Changing a nanobody's contacts with an actinobacterial plasmid stabilization protein: a variant-by-variant review

The target is a plasmid stabilization protein from Actinomycetota, and the sequence used here may be one domain of it. Proteins with this name are often the toxin half of toxin-antitoxin pairs.

Target sequence: MIIRFHPDVYKQLQQLPRSVFPAVLNQIIGLAQDSRPHGCKKLVGGGGNDWRVRVGEYRIVYEIDDEGQSVTVMRVAHRRDVYR

The binder is a nanobody of 125 residues, which meets the target through its three variable loops, CDR1, CDR2 and CDR3. Residues are numbered sequentially along each chain, not by an antibody scheme.

Starting nanobody: EVQLVESGGGLVQPGGSLRLSCAASGFNFLFSTIAWFRQAPGKEREGVSGIIPVSGRTYYADSVKGRFTISSDNAKNTVYLQMNSLRPEDTAVYYCARAPFLTLSPLDEELYDYWGKGTLVTVSS

Predicted starting complex, target first:
Amino acid sequence: MIIRFHPDVYKQLQQLPRSVFPAVLNQIIGLAQDSRPHGCKKLVGGGGNDWRVRVGEYRIVYEIDDEGQSVTVMRVAHRRDVYR
Amino acid sequence: EVQLVESGGGLVQPGGSLRLSCAASGFNFLFSTIAWFRQAPGKEREGVSGIIPVSGRTYYADSVKGRFTISSDNAKNTVYLQMNSLRPEDTAVYYCARAPFLTLSPLDEELYDYWGKGTLVTVSS
Repeated sequence: MIIRFHPDVYKQLQQLPRSVFPAVLNQIIGLAQDSRPHGCKKLVGGGGNDWRVRVGEYRIVYEIDDEGQSVTVMRVAHRRDVYR
Repeated sequence: EVQLVESGGGLVQPGGSLRLSCAASGFNFLFSTIAWFRQAPGKEREGVSGIIPVSGRTYYADSVKGRFTISSDNAKNTVYLQMNSLRPEDTAVYYCARAPFLTLSPLDEELYDYWGKGTLVTVSS
């Protein structure tokens, strides 16, 4: 399974605190092995196949394309900002 | 525009070493997968080594493990392949390739959408 990035996410990742970046990156890469890891949550109301995982105070929102064998990271943000 | 420019190929004796470079431009280098492939005369192209620059994760074909080392200089958008203990069977044209996504299976050539022109490595007495 491959990992794609929505263009907005590059900046979001580069703006993460240095102490947080490795853990977030490792979680994202882990989605290539298991796109529905323990503790993931499917997001409702969007009409798509959107999911969320947590890394400390941060949230990674991603879309799964099972047929295309890909995950697209849609947003990486602090929990208070992720659903605005 | 995407560019991948390989360099460092040449003629070397068995047991020798060469370092290949792949200078990249025109795309998001950090969040891509970059790999080396090679094709010997009369053979199918095969994956050699791959790297994910943002994470530093590396991958090697079994035939080159322990002899070849892939690395990146992210400030220069450049990938290197250090080839040690070279053998005549390593003789091939070596290609740098880019996928605009991350993969944990970087030796699958079907994933790559841009290929450099290649650099010839000849290992001969």

The structures and the binding outcomes discussed below all came from a computational model; nothing was measured, and whether any of these designs really binds is unknown.

The site on the target combines a strand (Ile2, Ile3, Arg4, Phe5) with helical residues (Tyr10, Leu13, Phe21, Leu25, Asn26, Ile29, Ala32, Gln33). Most of that surface is greasy. In the starting model, CDR1 of the binder placed Asn28 against the target's Tyr10, and Phe31 against Phe5, Tyr10 and Leu13. In CDR2, the binder's Val54 met Phe21 and Leu25, while Arg57 lay along Ile29. In CDR3, Phe101 covered the target's Ile2 and Arg4, Leu102 covered Ile3 and Phe5 and made a backbone-to-backbone hydrogen bond with Ile3, and Leu104 reached Ile29, Ala32 and Gln33.

The first variant carried S55G in CDR2 and T103S in CDR3. Its binding strength was predicted to be level with that of the template, which stayed as it was. Ser55 had touched the target's Leu25 and Ile29 only lightly, and Gly55 kept just the faint contact with Leu25. At position 103, Thr and Ser both grazed Ile2. Two small changes at the rim, one of them keeping its hydroxyl, probably left little to gain or lose.

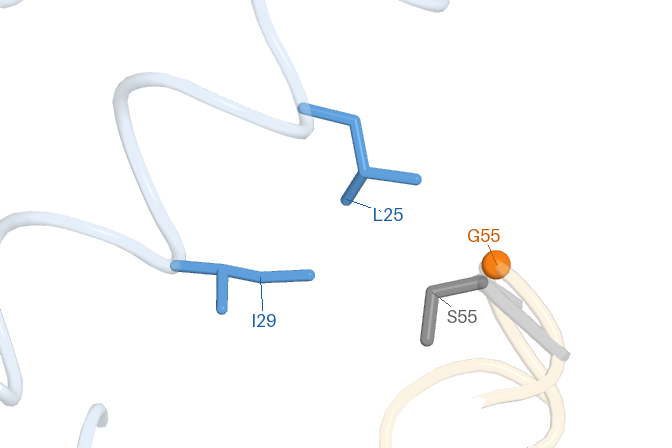
S55G beside the target's Leu25 and Ile29, with the old side chain in gray, the new one in orange and the target's residues in blue. In every panel, a dashed line is a polar contact in that particular model; the discussion ignores those that don't recur across predictions.

The next variant had the single mutation S55A. Set against the template, its predicted binding was found to be superior, and S55A was carried forward. Ala55 kept the same light contacts with the target's Leu25 and Ile29 that Ser55 had made. The likely reason is polarity: a small methyl group suits two greasy neighbors better than a hydroxyl does.

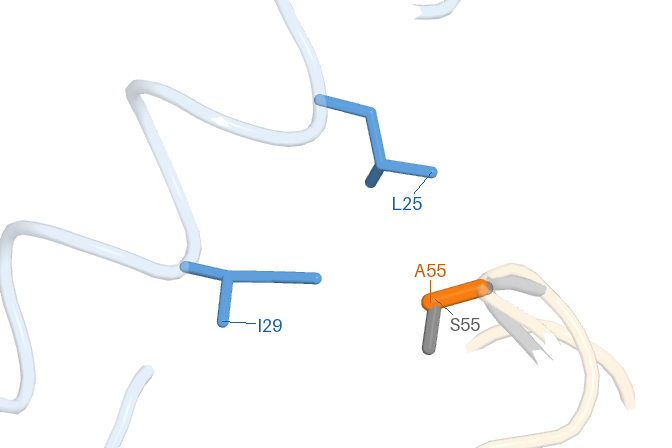
S55A beside the target's Leu25 and Ile29.

R57Y in CDR2 and L102A in CDR3 were then made together. With both in place, the binder's predicted affinity fell by a wide margin, and neither was kept. Arg57 had lain along the target's Ile29, and Leu102 had covered Ile3 and Phe5 while its backbone bonded to Ile3. The model could place neither Tyr57 nor Ala102 with confidence. Ala is much smaller than Leu and would fill less of the greasy strand surface, which may account for part of the loss, but the pair cannot be separated here.

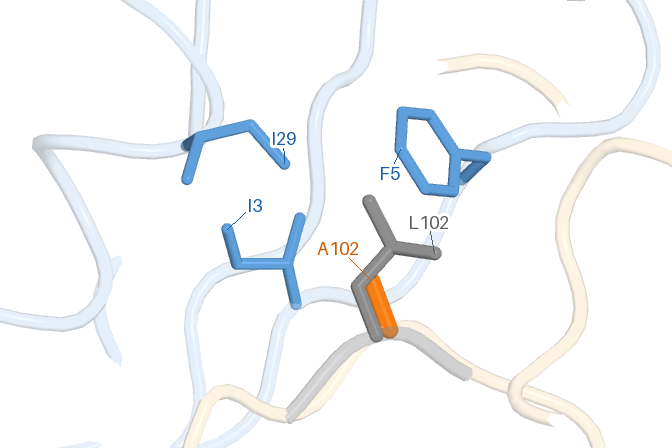
L102A near the target's Ile3, Phe5 and Ile29.

Another double variant joined F31A in CDR1 to V54I in CDR2. Its status: predicted affinity greatly diminished versus the template, which was retained. Phe31 had covered the target's Phe5, Tyr10 and Leu13, whereas Ala31 only brushed Phe5. Ile54 held Leu25 and added Phe21, and the binder's neighboring Leu30 moved onto Tyr10. Those gains did not make up the difference, plausibly because Ala is too small to replace an aromatic ring, though V54I was not tested separately.

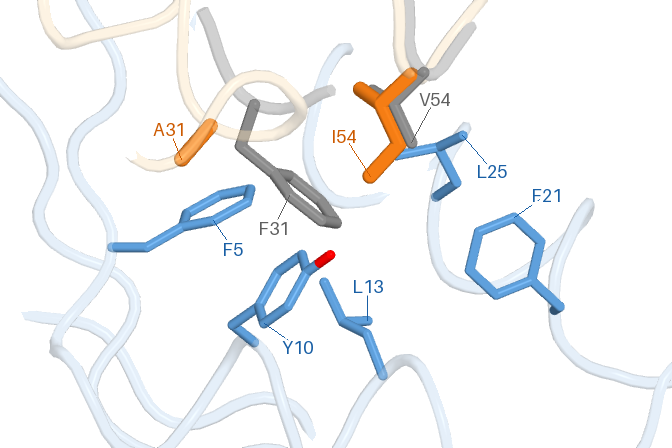
F31A and V54I among the target's Phe5, Tyr10, Leu13, Phe21 and Leu25.

F31L was tried alone. Binding strength for this variant was predicted to be lower than for the template, and Phe31 stayed. Leu31 still reached the target's Phe5, Tyr10 and Leu13, exactly the partners Phe31 had, so the list of contacts does not show the cost. A reasonable inference is that a flat aromatic ring suits this partly aromatic pocket better than a branched aliphatic chain.

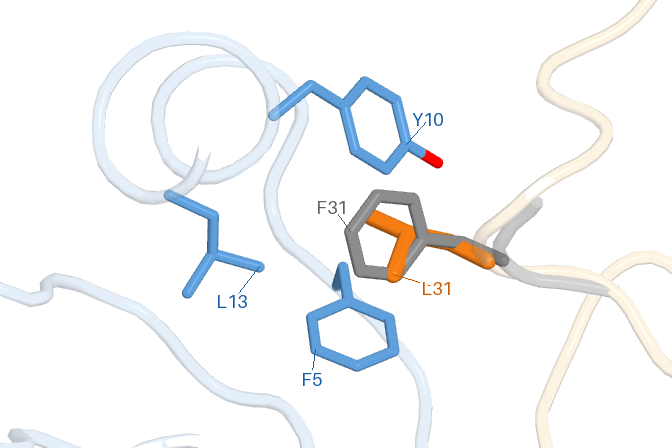
F31L facing the target's Phe5, Tyr10 and Leu13.

The following variant changed two CDR2 positions, A55I and R57E. Compared with the template, its predicted binding was inferior, and both mutations were dropped. Ile55 made a fuller contact with the target's Leu25 and Ile29 than Ala55 had, yet Glu57 lost the steady contact with Ile29 that Arg57 had provided. A short acidic side chain has little to offer a greasy isoleucine, which may be part of the explanation; the share owed to A55I is unknown.

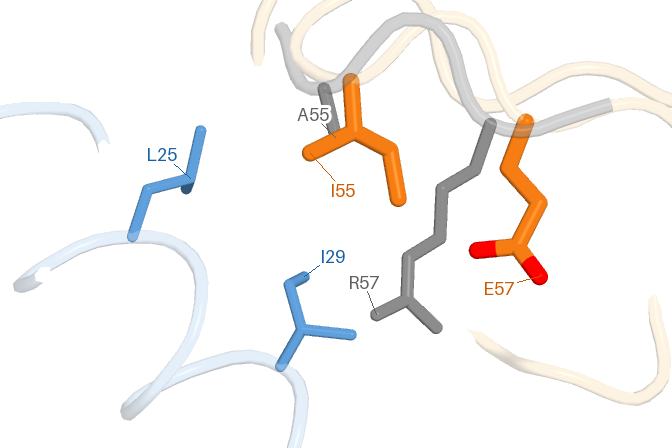
A55I and R57E near the target's Leu25 and Ile29.

A55V in CDR2 was next combined with F101Y in CDR3. Where these were made, the binder's predicted affinity dropped heavily, and the template did not change. Val55 sat more firmly on the target's Leu25 and Ile29 than Ala55 did, and Tyr101 kept the contacts of Phe101 with Ile2 and Arg4. On contacts alone the variant looks sound, so they do not explain the result, and nothing here says which mutation did the harm.

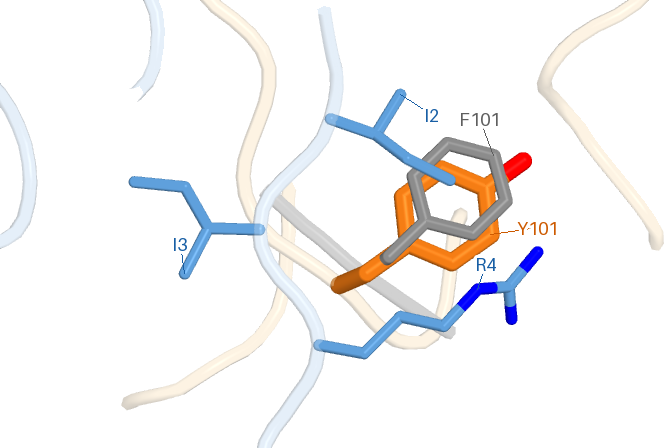
F101Y by the target's Ile2, Ile3 and Arg4.

T103V, in CDR3, was made by itself. Its status: predicted affinity strongly diminished versus the template, so Thr103 remained. Thr103 had just touched the target's Ile2; Val103 made an equally slight contact, with Met1 instead. Val and Thr are similar in size, but Val lacks the hydroxyl. Since Ser103 had been tolerated earlier alongside S55G, the loss of that polar group is the likeliest cause, although the contacts do not show what it does.

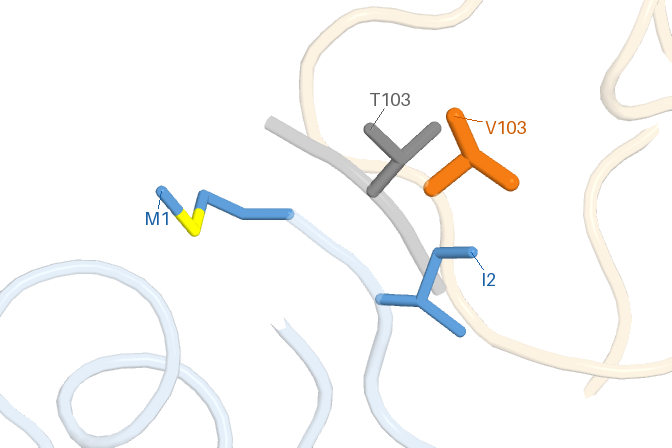
T103V near the target's Met1 and Ile2.

F31L then returned, this time with A55L in CDR2. The pair was predicted to bind far more weakly than the template, and it was not carried forward. Leu31 again met the target's Phe5, Tyr10 and Leu13. Leu55 pressed on Leu25 and Ile29, and the binder's Leu102 gained Ile29 as well. F31L alone had cost less against this same template, which suggests that A55L added to the loss, perhaps because its bulk crowds a place that suits a small side chain.

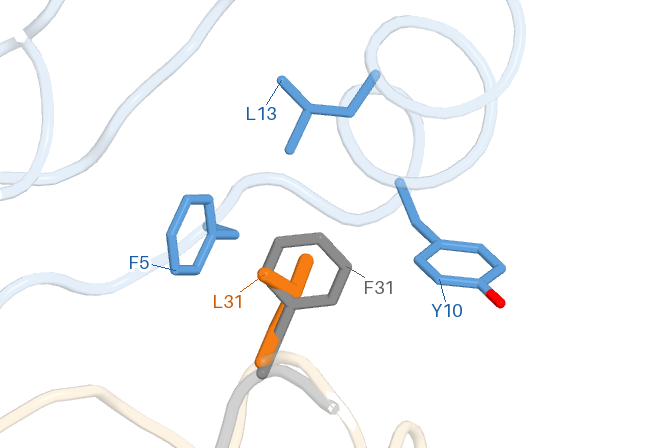
F31L, from the variant that also carries A55L, with the target's Phe5, Tyr10 and Leu13.

F31I tested another aliphatic residue at that CDR1 position. Against the template, its predicted binding was much inferior, and Phe31 was kept. Ile31 held on to the target's Phe5 and Tyr10 but lost Leu13, which Phe31 and Leu31 had both reached. Like Leu, it has no aromatic ring, and the missing contact with Leu13 fits the heavier penalty.

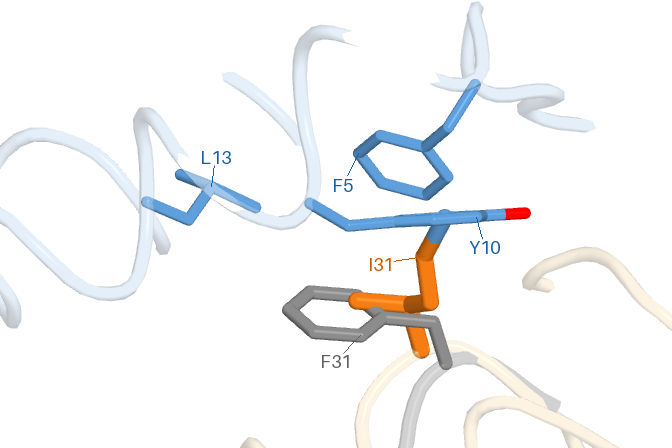
F31I with the target's Phe5, Tyr10 and Leu13.

The next combination was F31P in CDR1 with F101Y in CDR3. Where the two were made, predicted affinity fell far below that of the template, which stood unchanged. Phe31 had covered the target's Phe5, Tyr10 and Leu13, and Phe101 had covered Ile2 and Arg4; neither Pro31 nor Tyr101 was placed with confidence. Proline is small, rigid and without an aromatic ring, so it is a poor stand-in for Phe31, but the effect of F101Y remains mixed in.

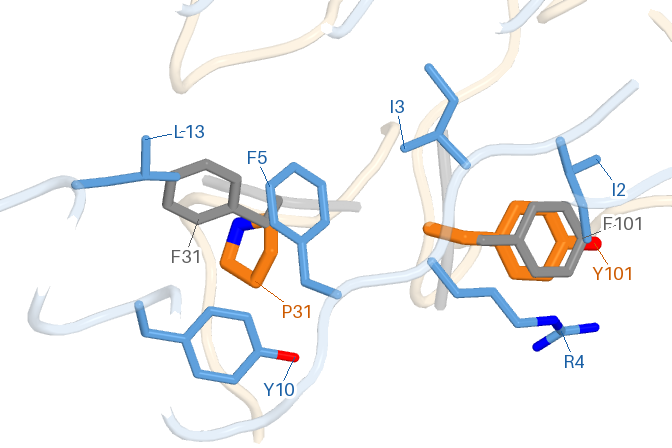
F31P and F101Y against the target's Ile2, Ile3, Arg4, Phe5, Tyr10 and Leu13.

F101L was made alone in CDR3. Its status: predicted affinity diminished versus the template, and Phe101 was retained. Leu101 met the same two target residues as Phe101, Ile2 and Arg4, and the binder's Phe31 even picked up a contact with Phe21. The contacts therefore do not account for the drop; the loss of a broad aromatic face over Ile2 and Arg4 is a plausible reason.

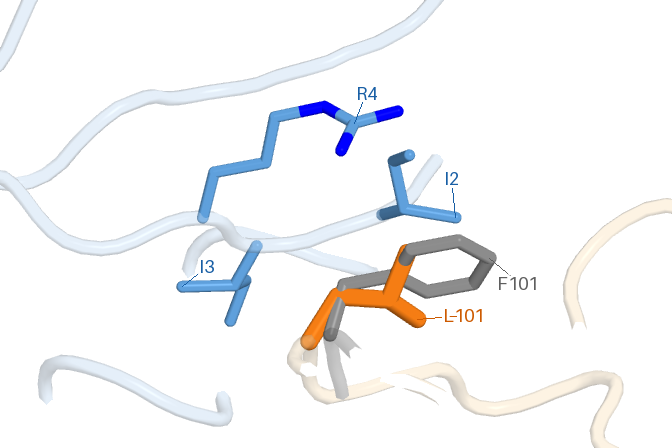
F101L by the target's Ile2, Ile3 and Arg4.

F31L appeared once more, now joined by R57Y in CDR2. Binding strength for this variant was predicted to be lower than for the template, and neither mutation was kept. Leu31 met the target's Phe5, Tyr10 and Leu13 as before, and Tyr57 took over the contact of Arg57 with Ile29. F31L alone had also been predicted worse, so the absent ring at position 31 could explain this by itself, and R57Y shows no clear benefit.

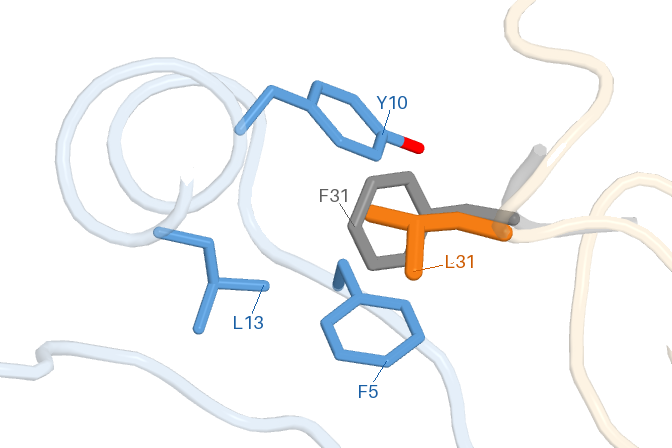
F31L, from the variant that also carries R57Y, with the target's Phe5, Tyr10 and Leu13.

Two neighbors in CDR3 were changed together, F101L and L102F. Set against the template, the variant was predicted to be far inferior, and the template held. Leu101 kept the target's Ile2 and Arg4. Phe102 kept Ile3, Phe5 and the backbone hydrogen bond with Ile3, and spread onto Leu25, Ile28 and Ile29, while the binder's Phe31 lost Phe5. F101L alone had cost less, so L102F probably contributed, perhaps because the larger ring displaced Phe31 from part of its own site.

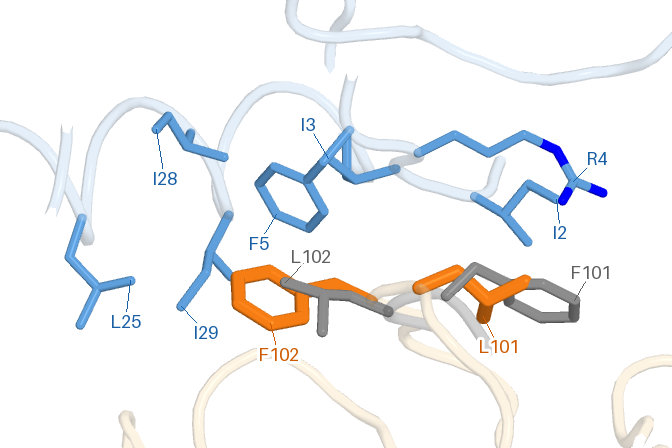
F101L and L102F among the target's Ile2, Ile3, Arg4, Phe5, Leu25, Ile28 and Ile29.

F101I was paired with L104F, also in CDR3. With these in place, the binder's predicted affinity sank well below the template's, and both were set aside. Ile101 still covered the target's Ile2 and Arg4, Phe104 held Ala32 and gained Ile29, and the binder's Phe31 gained Phe21. More contacts did not mean a better prediction. Ile101, like Leu101, lacks the ring of Phe, which may matter, but L104F was never isolated.

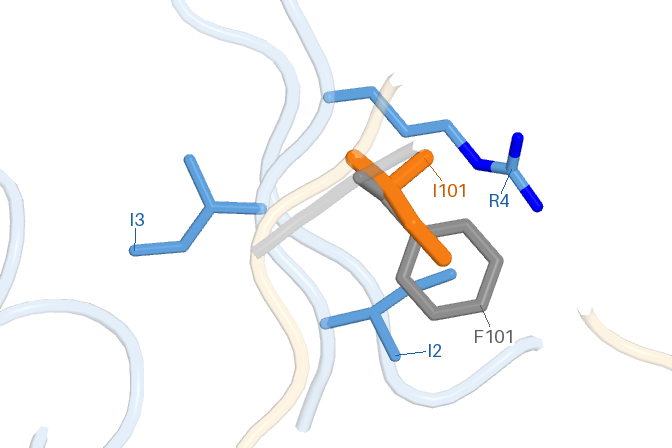
F101I by the target's Ile2, Ile3 and Arg4.

N28Q in CDR1 came with S105R in CDR3. Its status: predicted affinity improved over the template, and both mutations were carried forward. Gln28 stayed against the target's Tyr10, just as Asn28 had; it keeps the amide and is slightly longer, which may cover the ring a little better. Neither Ser105 nor Arg105 made a steady contact with the target, so any part played by S105R is unexplained, and the gain belongs to the pair.

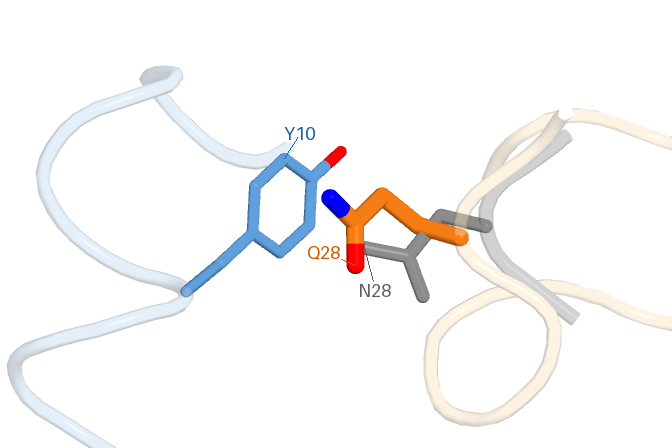
N28Q against the target's Tyr10.

F31Y in CDR1 was then combined with L102I in CDR3. Binding strength for this variant was predicted to be higher than for the template, and the pair became part of it. Tyr31 kept every partner of Phe31: the target's Phe5, Tyr10 and Leu13. Ile102 kept Phe5 and the backbone hydrogen bond with Ile3, though its side chain no longer covered Ile3. Tyr preserves the aromatic ring and Ile the greasy character, which fits the result without dividing the credit.

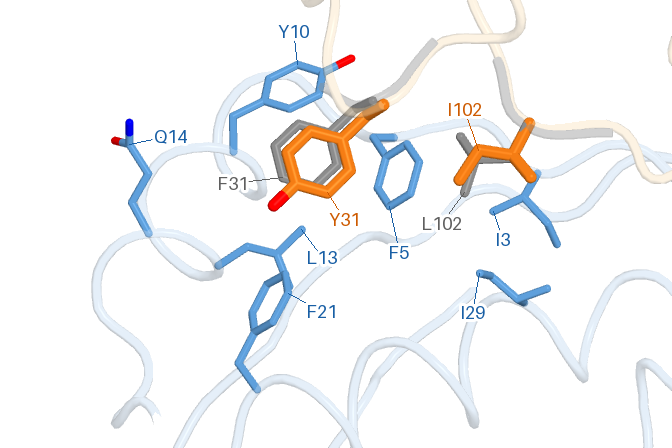
F31Y and L102I among the target's Ile3, Phe5, Tyr10, Leu13, Gln14, Phe21 and Ile29.

Y31R put a charged residue at the same CDR1 position. The variant's predicted binding was far inferior to the template's, and Tyr31 stayed. Tyr31 had rested on the target's Phe5, Tyr10 and Leu13, while Arg31 could not be placed with confidence. A positive charge without a ring is likely a poor match for this mostly greasy pocket.

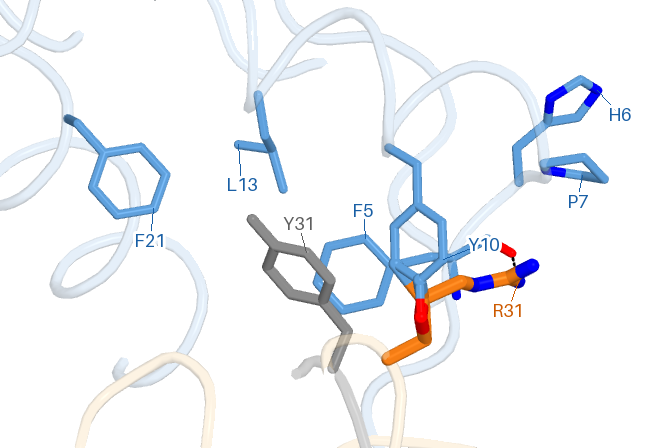
Y31R near the target's Phe5, His6, Pro7, Tyr10, Leu13 and Phe21.

Y31F, which restores the original CDR1 residue, was made with F101Y in CDR3. Together they lowered the binder's predicted affinity, and the template was left alone. Phe31 met the target's Phe5, Tyr10 and Leu13 just as Tyr31 had, and Tyr101 still covered Ile2 and Arg4. The contacts do not explain the loss. An added hydroxyl at 101 or a missing one at 31 could each be involved.

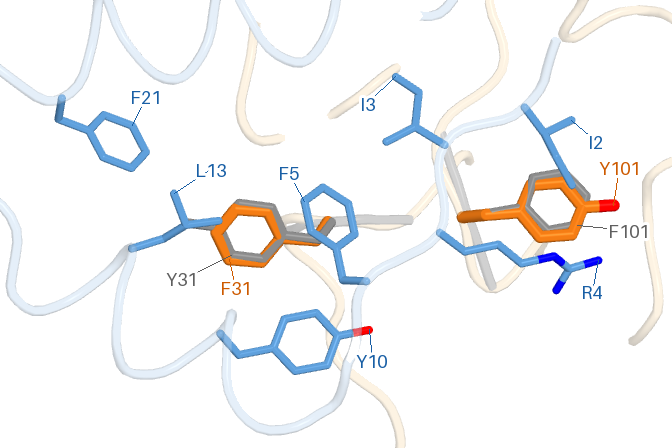
Y31F and F101Y among the target's Ile2, Ile3, Arg4, Phe5, Tyr10, Leu13 and Phe21.

That closed the series, so the overall best is the template carrying N28Q, F31Y, S55A, L102I and S105R. It was predicted to bind far better than the starting nanobody, with a confidently modelled interface.

Final nanobody: EVQLVESGGGLVQPGGSLRLSCAASGFQFLYSTIAWFRQAPGKEREGVSGIIPVAGRTYYADSVKGRFTISSDNAKNTVYLQMNSLRPEDTAVYYCARAPFITLRPLDEELYDYWGKGTLVTVSS

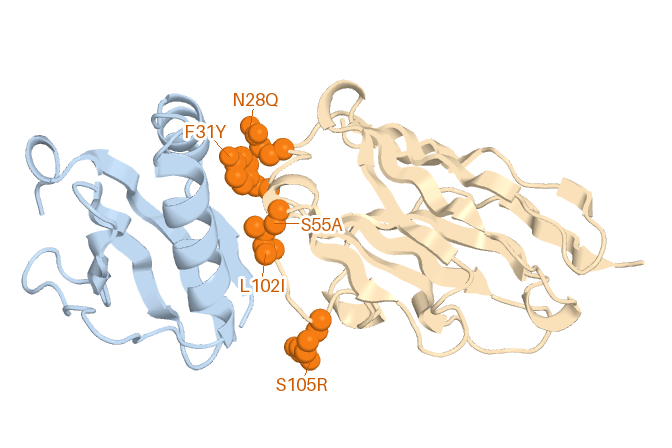
The whole final complex, with the target in pale blue, the binder in pale orange and the side chains that differ from the start as orange spheres.

What this target wants, as far as the predictions favor anything, is a mostly greasy binder surface with its aromatic rings in particular places. Position 31 is the clearest case. It needs an aromatic side chain to cover the target's Phe5, Tyr10 and Leu13; Leu and Ile were predicted worse on their own, as was Arg, and Ala and Pro did badly in company. Tyr has some support over Phe, but only from paired mutations. Position 101 favors Phe over the target's Ile2 and Arg4. Leu was worse alone, Ile fared badly in a pair, and Tyr never appeared in a successful variant, though it was never tried alone.

Position 102 needs a mid-sized aliphatic residue, Leu or Ile, with its backbone bonded to the target's Ile3; Ala and Phe both fell in heavily penalized pairs. Position 55 favors Ala near Leu25 and Ile29. Larger aliphatic residues there made more contact yet came only in poorer variants, so filling that space looks unwise. Thr103 should keep a hydroxyl, since Val was costly and Ser was tolerated. Gln28 against the target's Tyr10 is a reasonable choice, its gain shared with S105R. Val54, against Phe21 and Leu25, and Leu104, against Ala32 and Gln33, are best left greasy and unchanged until replacements are tested alone. At position 57, neither Tyr nor Glu showed a benefit over Arg. Above all, added contact was a poor guide here: several variants gained contacts and were still predicted to bind less well.